# Editing a minibinder against a winged helix-turn-helix protein

The starting design was an 83-residue helical minibinder set against a winged helix-turn-helix domain-containing protein from an Acidobacteriota bacterium. All structures and binding effects described here were computed, not measured.

Target sequence, possibly one domain of the protein: MVIQQIGETAGRIWHTLDEEGELRVSTLKRQVDVPEPIVYMALGWLAREDKLEVKPQGRTFVVRLK

Starting binder: DESEAITAAELIDELSRILSRRGPEASEAVERARRRYRRSLEEGEASESEAAGLFLFELATSFPLGGFPEEFDEVLERFLRRQ

Binder helix 3 laid Leu56, Phe57 and Ala60 along the target helix spanning Pro37, Tyr40, Met41 and Gly44. The following loop met target Trp45 and Arg48, while helix 4 covered target Val2, Ile3, Pro37 and Ile38. Each mutant of the binder was made from, and compared with, the reference: the best design up to that point.

## The loop and its flanking helices

The first mutant carried tryptophan in place of Pro64 and methionine in place of Leu65. Predicted outcome: loss of affinity. Proline had touched only target Arg48, and tryptophan also reached target Met41 and Trp45, but methionine gave up leucine's contact with Trp45. Losing that contact, or proline's rigidity, may have outweighed the added packing.

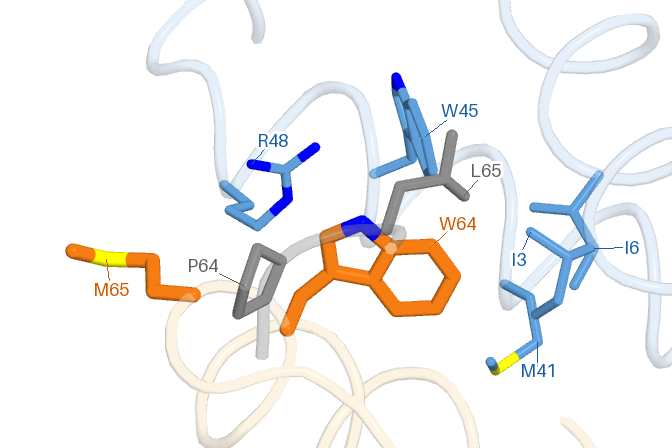
Tryptophan in place of Pro64 and methionine in place of Leu65 near target Met41, Trp45 and Arg48, with old side chains gray, new ones orange and target residues blue. Here and below, any dashes link polar atoms that lie close in one sampled model; the text counts only contacts that most of the models share.

With glutamine in place of Arg36 and valine in place of Phe57, the mutant was predicted to bind far worse. No reliable bound structure emerged. Arg36, in helix 2, had only grazed target Phe61, whereas Phe57 had covered target Tyr40, Leu43 and Gly44, making the short valine the likelier cause.

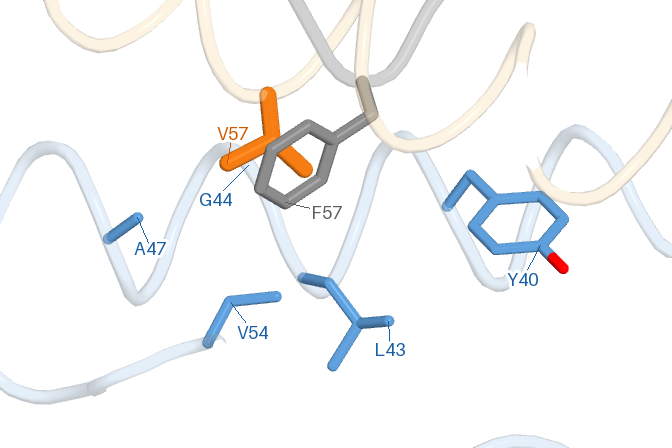
Valine in place of Phe57, near target Tyr40, Leu43 and Gly44.

The binder received isoleucine in place of Pro64, methionine in place of Glu77 and tyrosine in place of Leu80, and its predicted affinity fell steeply. Pro64 had met target Arg48, Glu77 target Val2, and Leu80 target Val2, Pro35, Pro37 and Ile38. Tyrosine may have been too bulky for leucine's niche, but the mutant's placement was too uncertain to tell.

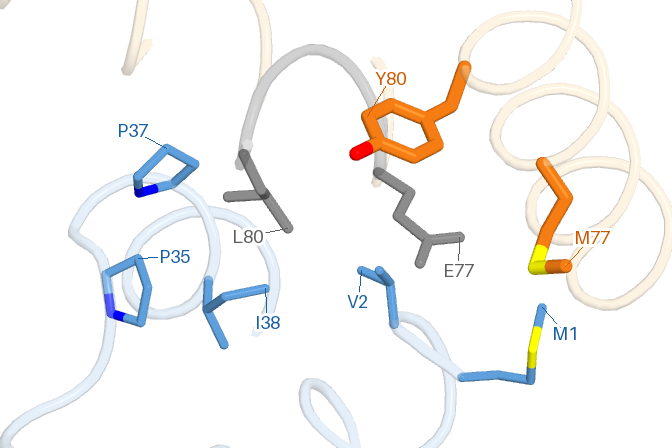
Tyrosine in place of Leu80 and methionine in place of Glu77, overlaid on the reference pose near target Val2, Pro37 and Ile38.

The next mutant had isoleucine in place of Leu56. Predicted outcome: a large loss of affinity. Leucine had rested against target Pro37 and Met41, and its isomer found no dependable placement. Isoleucine is similarly hydrophobic but branches closer to the backbone, so it probably fitted the site, or the helix, less well.

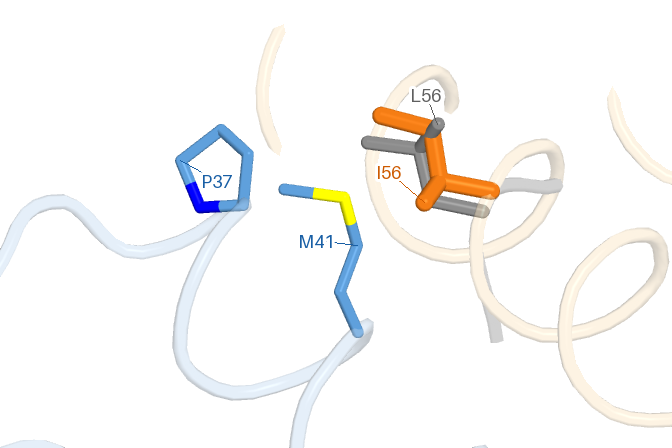
Isoleucine in place of Leu56, near target Pro37 and Met41.

With isoleucine in place of Arg36, tyrosine in place of Phe57 and tryptophan in place of Phe79, the mutant was expected to bind worse. Isoleucine lost arginine's faint touch on target Phe61. Tyrosine kept phenylalanine's partners and added target Ala47, while tryptophan stayed on target Pro37. These contacts did not explain the loss, though burying tyrosine's hydroxyl could have carried a cost.

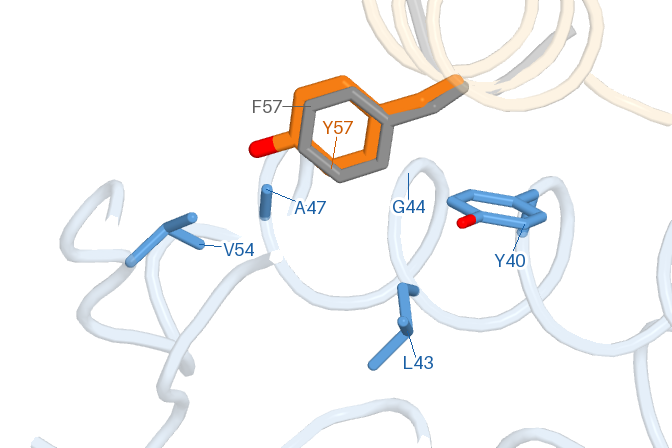
Tyrosine in place of Phe57, near target Tyr40, Leu43 and Ala47.

The binder took isoleucine in place of Leu56, arginine in place of Pro64 and valine in place of Leu65, and its computed affinity dropped sharply. The old residues had covered target Pro37, Met41, Trp45 and Arg48; the new ones could not be located reliably. Arginine might have repelled target Arg48, but isoleucine at 56 had already been very damaging alone.

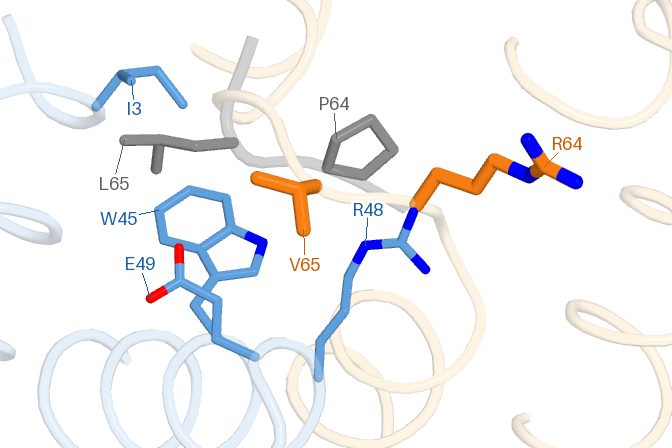
Valine in place of Leu65 and arginine in place of Pro64, overlaid on the reference pose near target Trp45, Arg48 and Glu49.

## The end of helix 3 and its neighbours

One mutant carried phenylalanine in place of Ala60. Predicted outcome: gain of affinity, making it the new reference. Alanine had touched target Met41, Gly44 and Trp45, with a backbone hydrogen bond to Trp45. The ring gave up Trp45 but reached target Ile6, plausibly filling hydrophobic space that a methyl group left empty. Binder Leu76 replaced Phe68 and Phe72 against target Met41, and binder Asp73 lost its hydrogen bond to the backbone of target Val2.

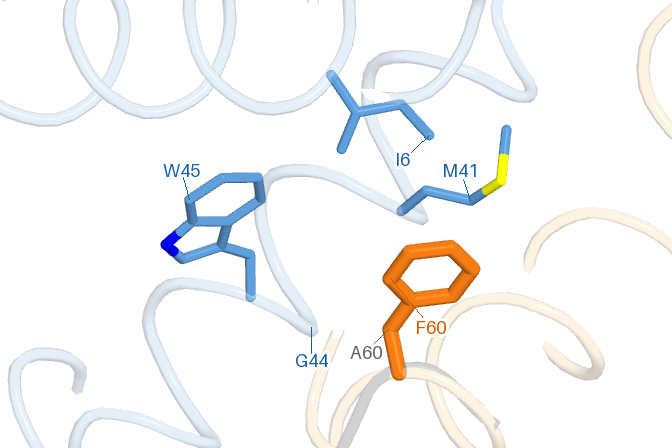
Phenylalanine in place of Ala60, near target Ile6, Met41, Gly44 and Trp45.

With lysine in place of Leu56, methionine in place of Phe60 and phenylalanine in place of Leu80, the mutant was predicted to bind much worse. It gave no trustworthy complex. All three positions had faced nonpolar surface, including target Pro37, Ile6 and Val2 respectively. A buried lysine charge was a likely problem, though the edits could not be separated.

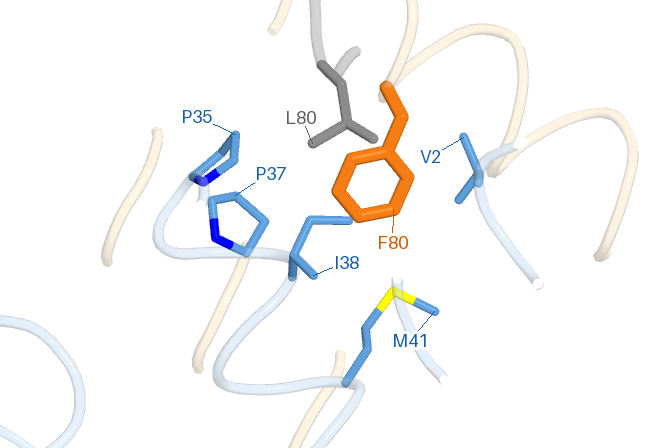
Phenylalanine in place of Leu80, near target Val2, Pro37 and Ile38.

The binder received isoleucine in place of Thr61, and its modelled affinity held steady. Threonine had only skimmed target Gly44, Ala47 and Arg48. Isoleucine settled against Ala47, with a backbone hydrogen bond to Arg48, while binder Glu50 and Gln83 picked up target Tyr40 and Pro35 respectively. The extra contacts brought no evident benefit, and the edit was not kept.

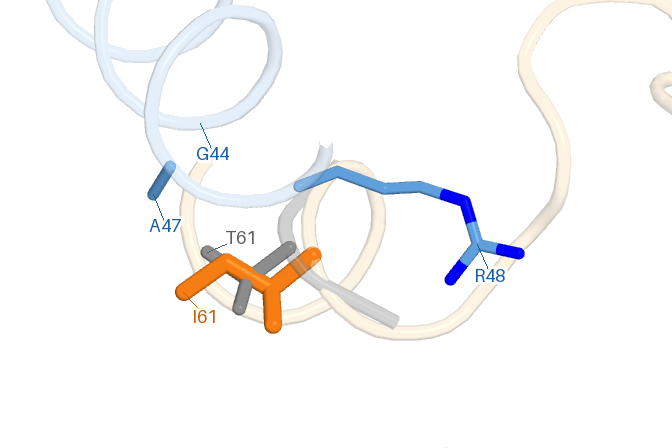
Isoleucine in place of Thr61, near target Gly44, Ala47 and Arg48.

Another mutant combined tyrosine in place of Thr61, valine in place of Leu65 and isoleucine in place of Phe79. Predicted outcome: loss of affinity. Tyrosine lay against target Ala47 and Arg48, while valine and isoleucine retained target Trp45 and Pro37 respectively. The two smaller side chains may have covered their partners less well, and binder Glu45 also lost a salt bridge to target Arg59, but no single cause stood out.

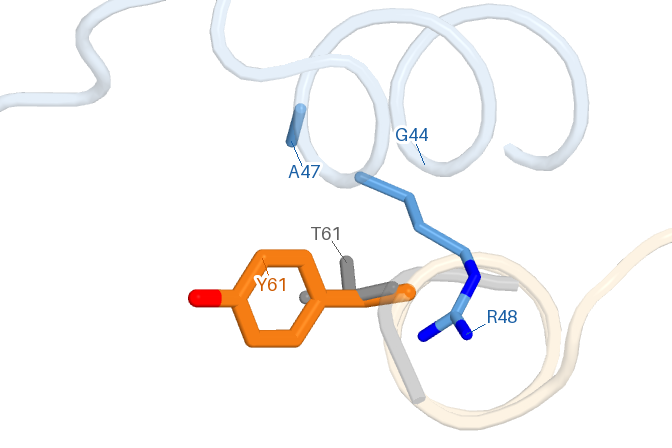
Tyrosine in place of Thr61, near target Gly44, Ala47 and Arg48.

With isoleucine in place of Phe63, the mutant was expected to bind about the same, and the reference stood. This loop position went from brushing target Arg48 to making a backbone hydrogen bond with it, which suggested that the side chain itself contributed little.

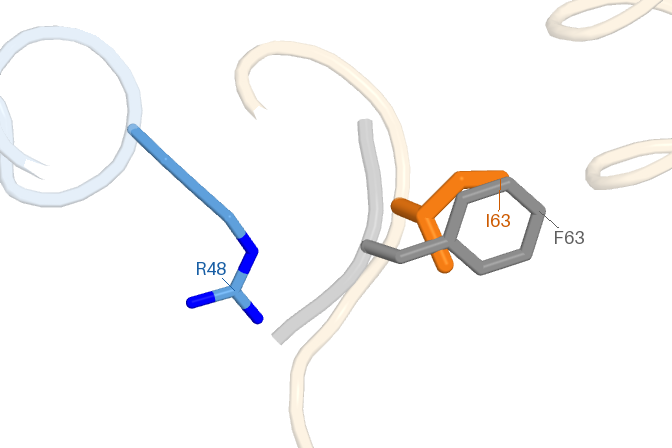
Isoleucine in place of Phe63, near target Arg48.

The binder took methionine in place of Phe57 and leucine in place of Phe63, and its predicted affinity rose. Both edits entered the reference. Methionine kept target Tyr40 and Leu43, and exchanged target Gly44 and Ala47 for Phe61 on a target strand. Leucine made the same backbone bond to target Arg48 that isoleucine had made without benefit. Methionine's flexible reach was thus the likelier source of the gain, although it was never tested alone.

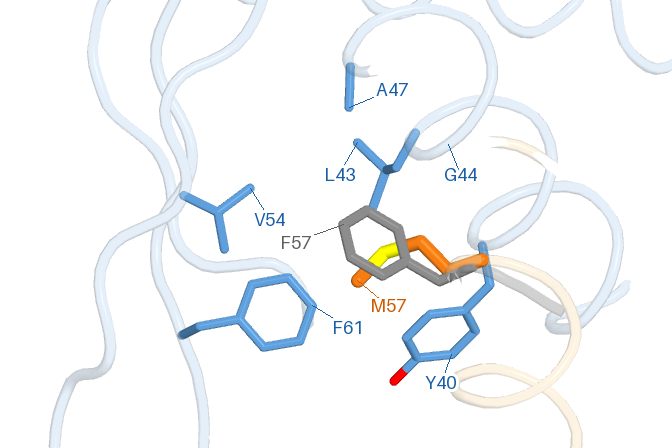
Methionine in place of Phe57, near target Tyr40, Leu43 and Phe61.

The following mutant had alanine in place of Thr61. Predicted outcome: essentially no change in affinity, so threonine stayed. The contact shifted from target Ala47 to Gly44. Elsewhere, binder Phe60 gained target Trp45, while binder Ser49 and Glu50 lost polar links to target Glu36 and Lys29. Position 61 appeared tolerant of modest changes in size.

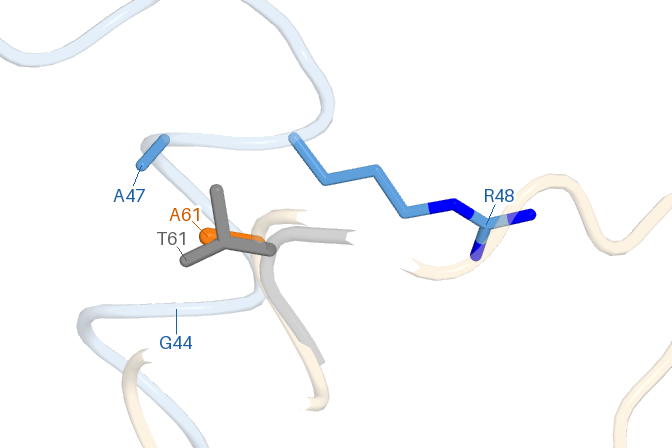
Alanine in place of Thr61, near target Gly44, Ala47 and Arg48.

## Around target Tyr40, Met41 and the rim

With valine in place of Gly53 and lysine in place of Leu56, the mutant was computed to bind far worse. Its position on the target was unresolved. Gly53, in helix 3, had scarcely reached target Tyr40, and Leu56 had lain on target Met41. A charge on this nonpolar patch was again suspect, though valine might also have crowded Tyr40.

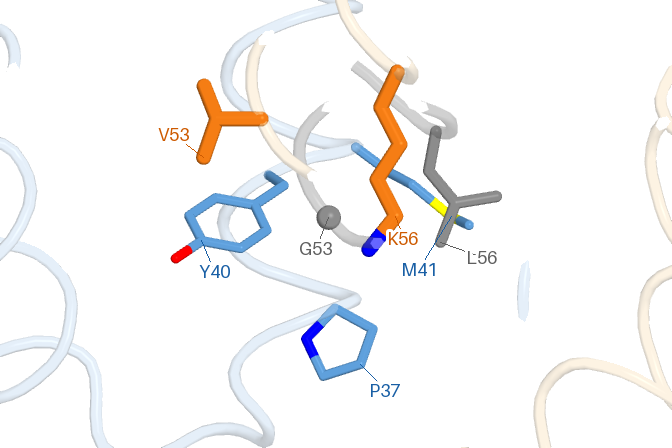
Lysine in place of Leu56 and valine in place of Gly53, near target Pro37, Tyr40 and Met41.

The binder received isoleucine in place of Leu76, and its predicted affinity stayed level. The edit was not carried forward. Both isomers touched target Val2 and Met41, with scattered contacts gained and lost elsewhere. This helix 4 site seemed less particular about shape than position 56, where the same exchange had been costly.

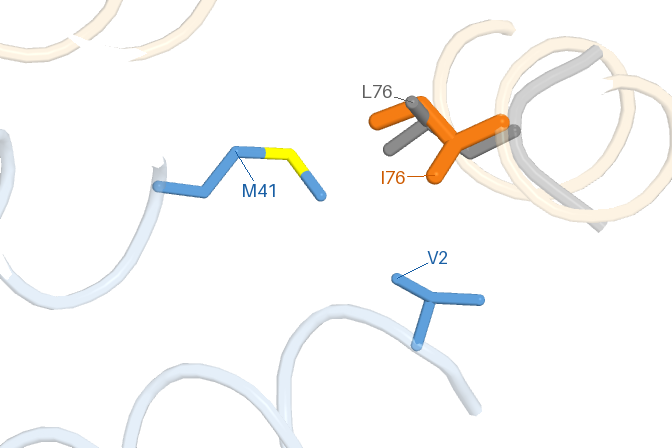
Isoleucine in place of Leu76, near target Val2 and Met41.

A further mutant carried alanine in place of Glu45. Predicted outcome: no appreciable change in affinity, leaving the reference as it was. The loop glutamate had leaned on target Arg59 and formed a salt bridge with it, whereas alanine made no lasting contact. The bridge was probably worth little, as is common where water competes for both charges.

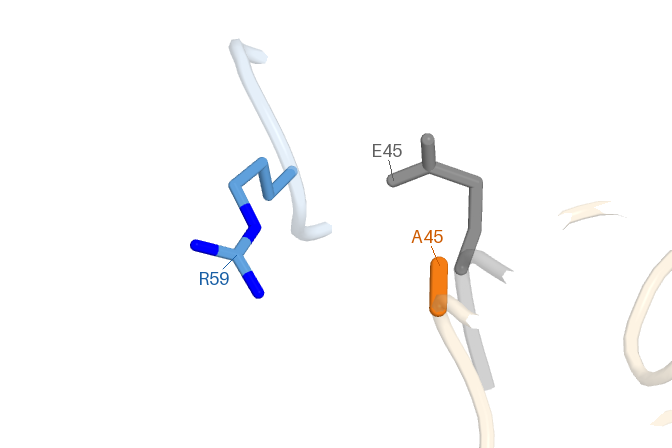
Alanine in place of Glu45, near target Arg59.

With alanine in place of Gly53, the mutant was predicted to bind about as well as the reference, and did not replace it. The new methyl group firmed up a marginal contact with target Tyr40, and binder Asp73 gained a hydrogen bond to the backbone of target Ile3. Binder Ser49 and Glu50 lost their links to target Glu36 and Lys29, perhaps offsetting this.

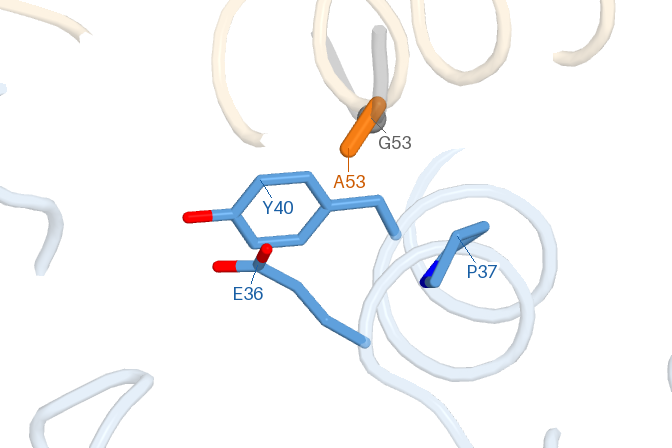
Alanine in place of Gly53, near target Glu36, Pro37 and Tyr40.

The binder took glycine in place of Glu14, alanine in place of Gly53 and serine in place of Asp73, and its modelled affinity rose. All three edits were kept. Position 14, in helix 1, had no stable target contact before or after. Alanine again met target Tyr40. Asp73 had touched target Met1 and Val2 and hydrogen-bonded to the latter's backbone, whereas serine only grazed target Val2 and Ile3. Binder Glu50 traded its salt bridge with target Lys29 for a hydrogen bond to target Tyr40. Since Ala53 alone had been neutral, the gain presumably needed at least one other edit. Removing a partly buried charge at 73 may have helped, but the contacts did not settle it.

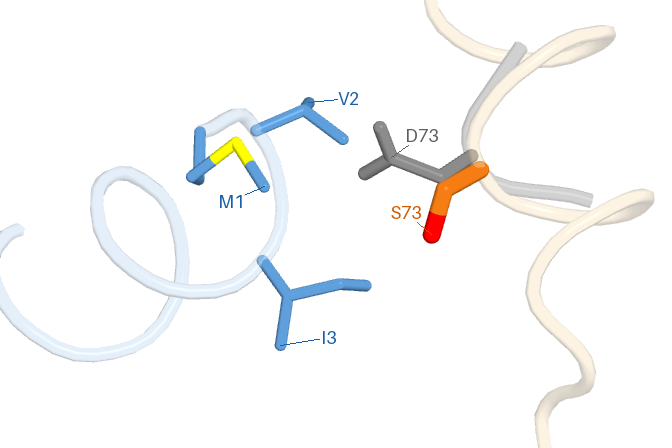
Serine in place of Asp73, near target Met1, Val2 and Ile3.

## The whole interface

That last mutant was the best overall and was predicted to bind far better than the start, with a confidently modelled interface. It carried Gly14, Ala53, Met57, Phe60, Leu63 and Ser73.

Final binder: DESEAITAAELIDGLSRILSRRGPEASEAVERARRRYRRSLEEGEASESEAAALFLMELFTSLPLGGFPEEFSEVLERFLRRQ

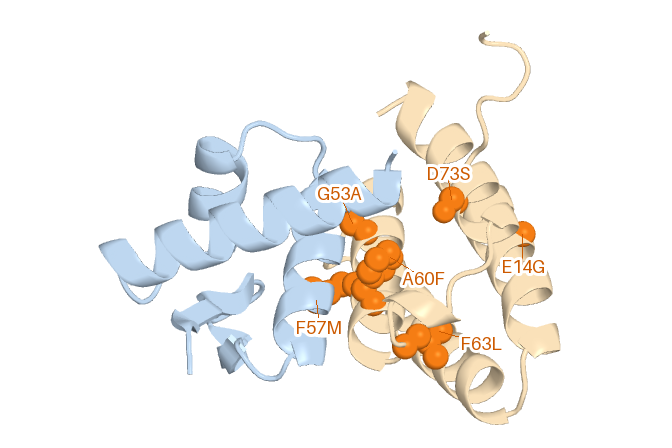
The final complex, with the target pale blue, the binder pale orange and side chains that differ from the start as orange spheres.

The predictions favored a closely fitted hydrophobic face on binder helix 3: leucine at 56 against target Met41, and an aromatic ring at 60 reaching target Ile3, Ile6, Met41 and Gly44. Phe60 was the only edit to help on its own. Flexible methionine at 57, across target Tyr40, Leu43 and Phe61, and small residues at 53 and 73 were favored in combinations. Binder Leu65 on target Trp45, and binder Leu76, Phe79 and Leu80 over target Val2, Pro37 and Ile38, completed the nonpolar surface. Binder positions 45, 61 and 63 tolerated the single edits tried.

The clearest thing to avoid was isoleucine at 56. Lysine there, valine or tyrosine at 57, aromatic rings at 80 and replacements of Pro64, Leu65 or Phe79 were also disfavored, though only ever tested alongside other edits. Overall, the predictions rewarded nonpolar side chains of suitable shape more than extra contacts at the rim.